# Nanobody edits at the surface of profilin

The target is profilin from Dictyostelium.

Target sequence: MIERKDKFYREFLENNLFYASFVIGYDGSSIAYNKSPQIGESDAIIKGFKNIKKWKIIKIIGEEFLIYNIDNNKVYAQNEKHGCILIKTNKAYIIGIYPKKQEVSPRSVYLEKFCKQYDEEDIIKINEKEKFVF

Starting nanobody (VHH), numbered sequentially along the chain: EVQLVESGGGLVQAGGSLRLSCAASGFTNSRRYTYWYRQAPGKEREWVAAIDYKGNPFYADSVKGRFTISRDNSKNTVYLQMNSLKPEDTAVYYCNVVEVLGPGEYDDYWGQGTQVTVSS

This is the structural model for those sequences.
Amino acid sequence: MIERKDKFYREFLENNLFYASFVIGYDGSSIAYNKSPQIGESDAIIKGFKNIKKWKIIKIIGEEFLIYNIDNNKVYAQNEKHGCILIKTNKAYIIGIYPKKQEVSPRSVYLEKFCKQYDEEDIIKINEKEKFVF
Amino acid sequence: EVQLVESGGGLVQAGGSLRLSCAASGFTNSRRYTYWYRQAPGKEREWVAAIDYKGNPFYADSVKGRFTISRDNSKNTVYLQMNSLKPEDTAVYYCNVVEVLGPGEYDDYWGQGTQVTVSS
């Protein structure tokens, strides 16, 4: 069970498309990541999704990101160094940060595919208590 | 009191240029982000460009290379220079200023919009 979950998260957290990758539970827990969110960042992201039409700025890994597009459950943001994509799934919030010079489209396509797999994976439950750090 | 005054809209032929202005007053700090949005009839509002408090510009793909956002700190004014205009750029353009008050805390302000019409 844990080894199957570890392999599942590893595919996302060890790919070369993202500089930093995160899975945040609906309860604010950091379920899986390769860079640690700072205190309060996960809760602020959850608050942002609850008022998504007025959400303008994301803070994560100590960086602020300007939200420039929201497409239903998918949020696109950027700053001078990085781009950021956030997707609310049926089970968690999934976040990828990539270098600004990299194209958003391949990262968006990958992240959407991973989110669909995340929702379909039966061993993945809402509010996962286990942590997967890479 | 915070006030935003938009100007510079109008009618222009395709290939022409316009410069929009968003003059701001009444803000208490300099940590502000300025966005330009546009909304065509029957369409959802879409983001066009932004400039952060450090002066770094950001653009939607549809306007990259044609539009330039800039800021004049001495006048507290943000400009959107729009070159090589196309009929599909026709929309009401809105200035949106976001003032950061603290961690996760901000106020945002909207202008009333300025019409840009690009004829063929």

All structures and binding effects here are computed, and it would take experiments to confirm them.

## CDR1 and the surface around target L66

What does Y33F/D108Y do to the starting design?

Prediction: Predicted binding is much weaker. In CDR1, Y33 rests against target I57 and L66 and hydrogen-bonds to target E64, while D108 in CDR3 grazes target K56. The edits remove a hydroxyl and a negative charge, and either loss may matter. The variant cannot be placed reliably, so the start remains the running best.

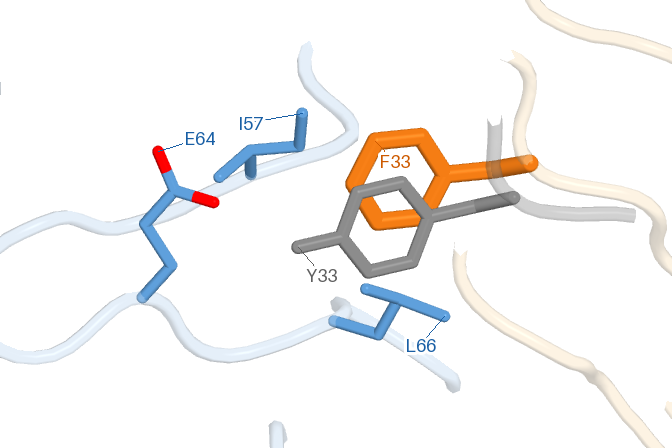
Y33F beside target I57, E64 and L66, with the old side chain gray, the new one orange and target residues blue. Throughout, dashed lines are the polar contacts of just the one model drawn; the description keeps to bonds found in a majority of the models.

How does Y33W/Y35M, both in CDR1, compare?

Prediction: Predicted affinity rises, and this becomes the running best. W33 keeps the tyrosine's contacts, including the hydrogen bond, and also leans on target E64. M35 gives up hydrogen bonds to the backbone of target K56 and I67 but stays against L66, which may suit its flexible, nonpolar chain. Elsewhere, binder W47, V100 and P103 gain contacts, while Y37 and V98 lose theirs with target K56.

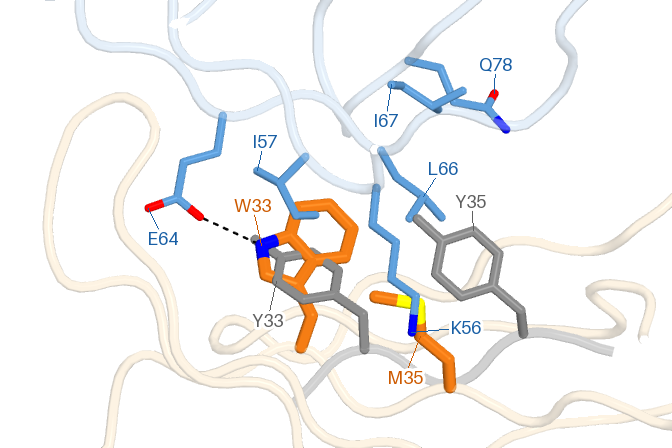
Y33W/Y35M with target K56, I57, E64, L66 and I67.

## CDR3 and the stretch around target K56

What follows from Y53N/Y106N/D108R?

Prediction: This variant greatly underperforms in silico, and its placement is uncertain. In the running best, Y106 hydrogen-bonds to the backbone of target K54 and K56, D108 forms a salt bridge with that same K56, and Y53 in CDR2 skims target E64. Arginine facing lysine could be repulsive, though losing two aromatic rings may also contribute.

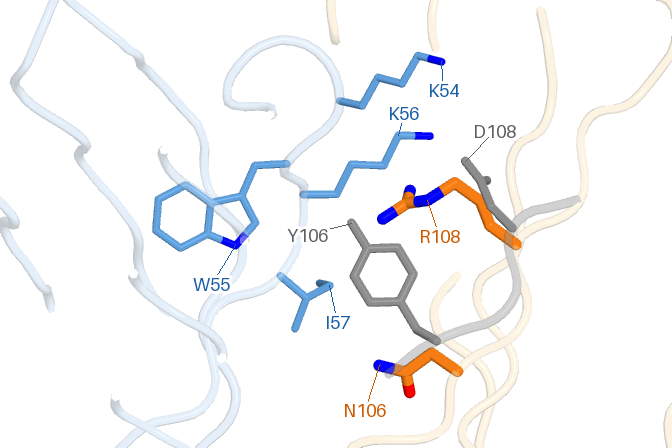
Y106N/D108R laid onto the earlier design's pose, near target K54, W55, K56 and I57.

How does G55N/P103I/Y106H fare?

Prediction: It is expected to be a stronger binder and becomes the running best. H106 keeps the backbone hydrogen bond to target K56, loses the one to K54, and lies along target W55, K56 and I57. I103 retains the proline's contact with target K59 but not G40 or E41. Position 55 in CDR2 makes no lasting contact before or after, and binder V98 returns to target K56. No single edit can be credited.

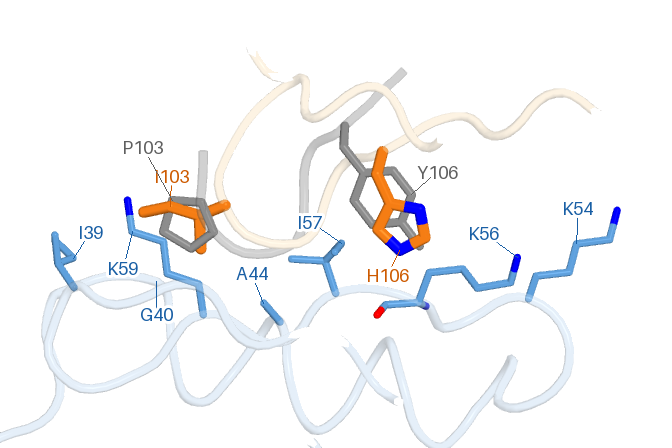
P103I/Y106H with target G40, K54, K56, I57 and K59.

What is the effect of V100N/I103L?

Prediction: Predicted affinity falls sharply, with no dependable binding geometry. V100 only brushes target I57 and E64, and I103 meets target K59. One edit adds polarity and the other moves a branch point, but such modest contacts do not explain so large a drop.

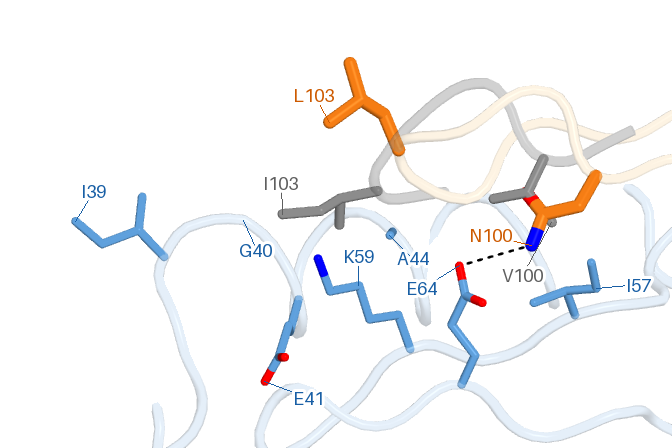
V100N/I103L near target E41, I57, K59 and E64.

## CDR2 and CDR3 around target E80, E64 and L66

Where does N56D/G104T stand against the running best?

Prediction: The pair is predicted to be very harmful. N56 in CDR2 touches and hydrogen-bonds to target E80, so aspartate would replace a donor with a like charge. G104 lies at the fringe of target A44 and K47, where threonine might restrict the loop. Both explanations are inferences, since the variant has no reliable modelled position.

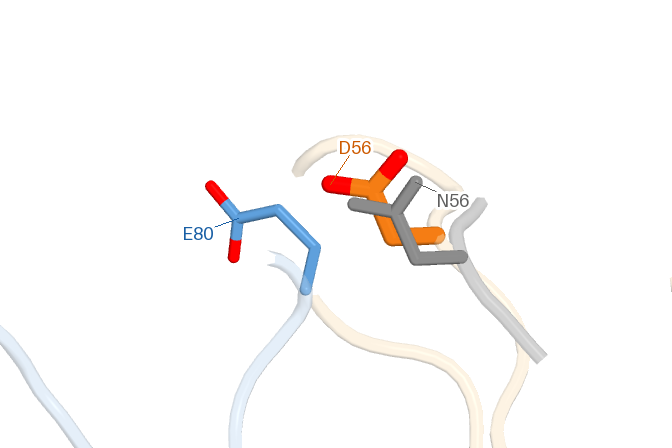
N56D beside target E80.

What happens with Y53N/V100H?

Prediction: Modelled binding is far weaker, and the new contacts are unclear. In the running best, Y53 now hydrogen-bonds to target E64, which a shorter asparagine may not reach. Histidine also brings a larger, polar ring to where V100 lightly meets target I57 and E64.

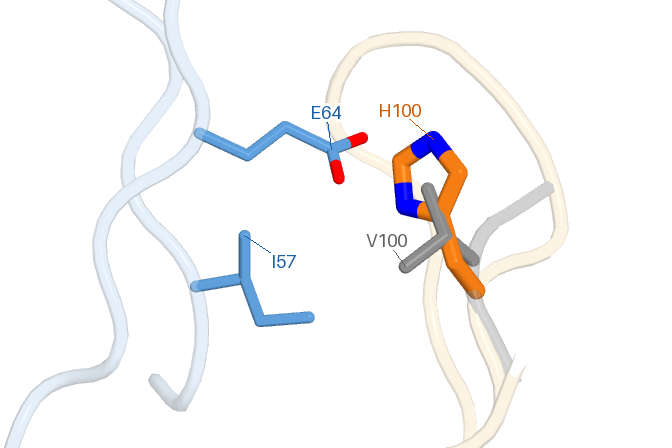
V100H near target I57 and E64.

How does CDR2 respond to N56Y/F58W?

Prediction: The variant underperforms in silico by a wide margin. Y56 still touches target E80 but lacks the asparagine's hydrogen bond. F58 lies across target Q78, N79 and E80, whereas W58 contacts Q78 and L66, and binder W47 loses its hold on that leucine. The larger rings may fit this surface less well.

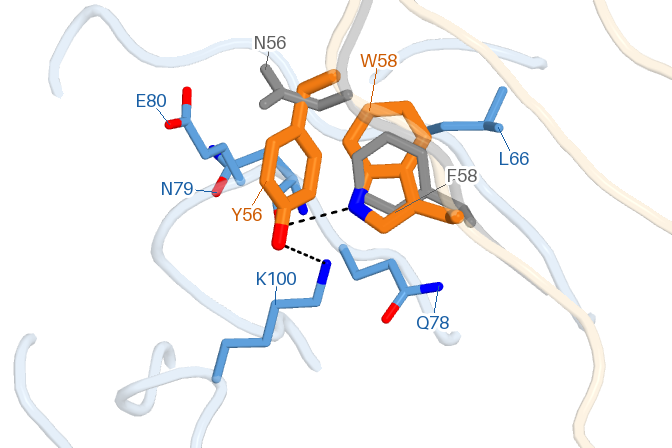
N56Y/F58W with target L66, Q78, N79, E80 and K100.

What does A50W/V98H change?

Prediction: Computed affinity falls steeply, and no trustworthy complex emerges. A50 in CDR2 just reaches target L66, while V98 in CDR3 sits against target K56 and I57. Both replacements are bulkier, so crowding is a plausible cause.

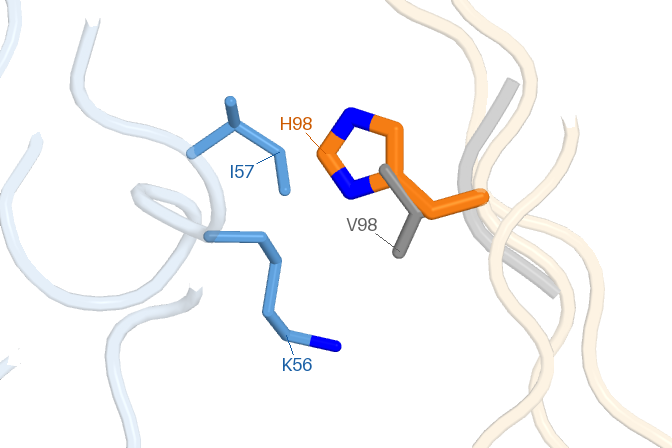
V98H laid onto the earlier design's pose, beside target K56 and I57.

And what of A50L/E105S?

Prediction: This is expected to be a much weaker binder, with an uncertain position on the target. Leucine again adds bulk near target L66, and serine removes the charge that pairs E105 in CDR3 with target K47. Position 50 may need to stay small, although neither enlargement is tested alone.

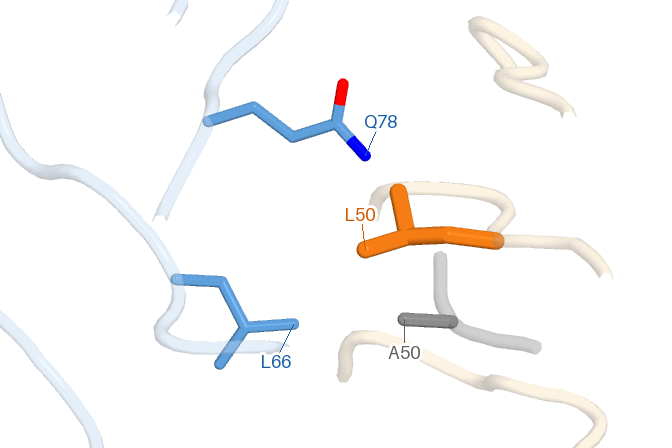
A50L near target L66 and Q78.

## The CDR3 tip and the aromatic contacts

How does V100K/I103R compare?

Prediction: Predicted binding is about the same, and the running best stays. The nanobody, however, sits differently. Binder K100 meets target N16 in place of the valine's light contacts with I57 and E64, while binder R103 leaves target K59 and finds no steady partner. The result therefore says little about how these charges suit the original site.

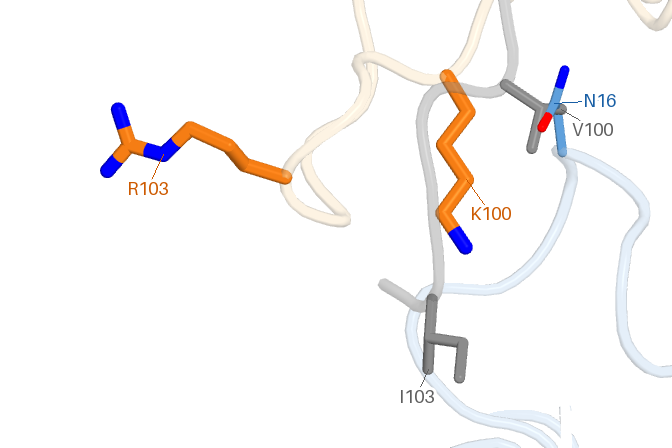
V100K/I103R with target N16, the old binder laid onto the new pose.

What comes of W33Y/I103D?

Prediction: The pair is predicted to be harmless, but it brings no clear gain and is not kept. Y33 holds target I57 and L66 and makes a hydrogen bond to E64 that W33 lacks in the running best. D103 scarcely reaches target K59 despite their opposite charges, and binder D108 touches target K56 without its salt bridge. Gains and losses may cancel.

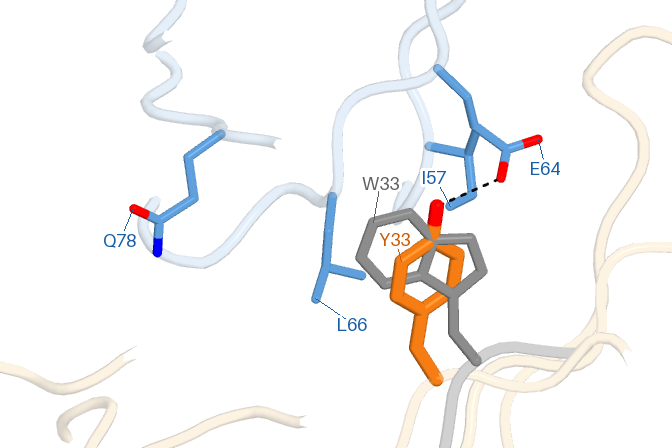
W33Y with target I57, E64, L66 and Q78.

What is the outcome of F58Y/G104E/E105L?

Prediction: Expected affinity falls a long way. Y58 keeps target Q78 and N79, adds L66 and hydrogen-bonds to the backbone of E80. Binder E104, like the glycine, only skirts target A44 and K47, while L105 loses the salt bridge to K47. That loss may contribute, as it may with E105S, but neither variant isolates it.

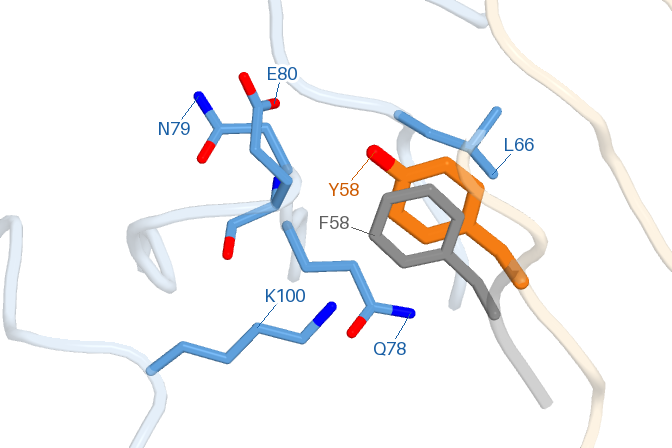
F58Y with target L66, Q78, N79, E80 and K100.

## The partners of target E64 and K56

How does W33Y/H106Y perform?

Prediction: It outperforms the running best in silico and replaces it, restoring two starting tyrosines. Y33 adds a hydrogen bond to target E64 while staying against I57 and L66. Y106 gives up the histidine's contact with target W55 but keeps K56 and I57, and bonds to the backbone of both K54 and K56. Since W33Y also appears in a neutral pair, Y106 may be helping, though I103D could have masked a gain there.

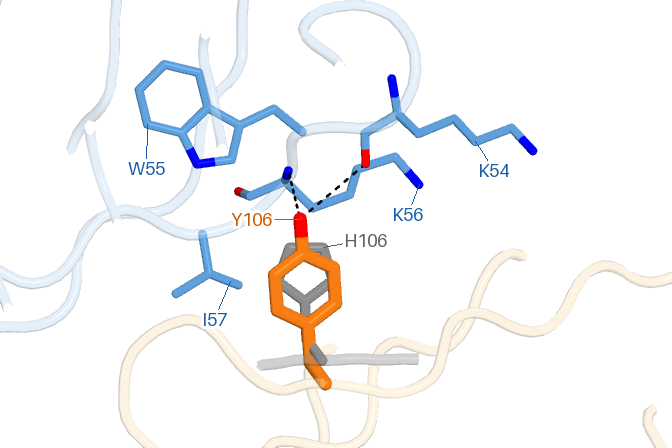
H106Y with target K54, W55, K56 and I57.

What does R31Q/D108E do?

Prediction: These edits are predicted to be strongly harmful and are not kept. R31 in CDR1 forms a salt bridge with target E64, whereas neutral Q31 has no stable contact. E108 preserves the salt bridge to target K56, which also gains a hydrogen bond from binder Y37. The lost arginine is the more visible explanation, but a cost from the longer acid cannot be excluded.

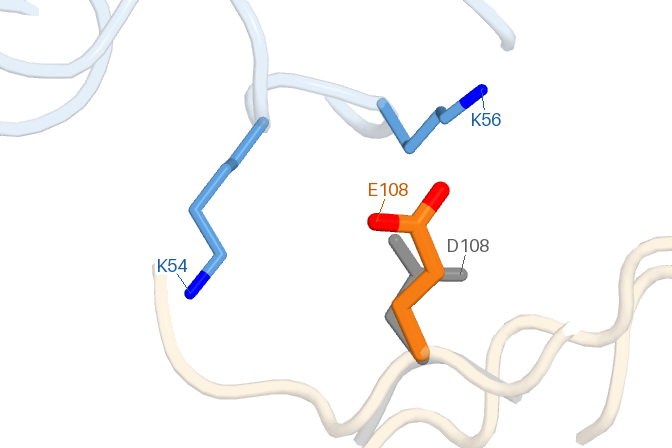
D108E near target K54 and K56.

## The interface as a whole

The overall best carries Y35M/G55N/P103I. Its predicted binding is much stronger than that of the start, and its interface is modelled with confidence.

Final sequence: EVQLVESGGGLVQAGGSLRLSCAASGFTNSRRYTMWYRQAPGKEREWVAAIDYKNNPFYADSVKGRFTISRDNSKNTVYLQMNSLKPEDTAVYYCNVVEVLGIGEYDDYWGQGTQVTVSS

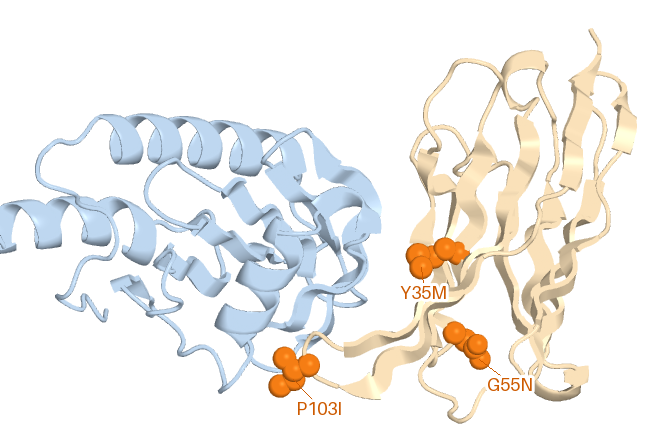
The final complex, with profilin pale blue, the nanobody pale orange and the Y35M/G55N/P103I side chains as orange spheres.

The predictions favor nonpolar contact from binder M35, V98 and I103, which meet target L66, K56 and I57, and E41 and K59, respectively. Aromatic rings extend this surface, with framework W47 on target Y68 and binder F58 across target Q78 to E80. Tyrosines at 33 and 106 combine ring contact with hydrogen bonding. Around them, the favored design matches the target's charges: positive R31 for target E64, negative D108 and polar N96 for target K56, and the neutral donor N56 for target E80.

The predictions disfavor variants that enlarge binder positions 50, 58 or 98, put an acid or a ring at 56, shorten Y53 to asparagine, or remove the charges of R31, E105 or D108. Because every variant combines edits, these preferences are inferences from combinations.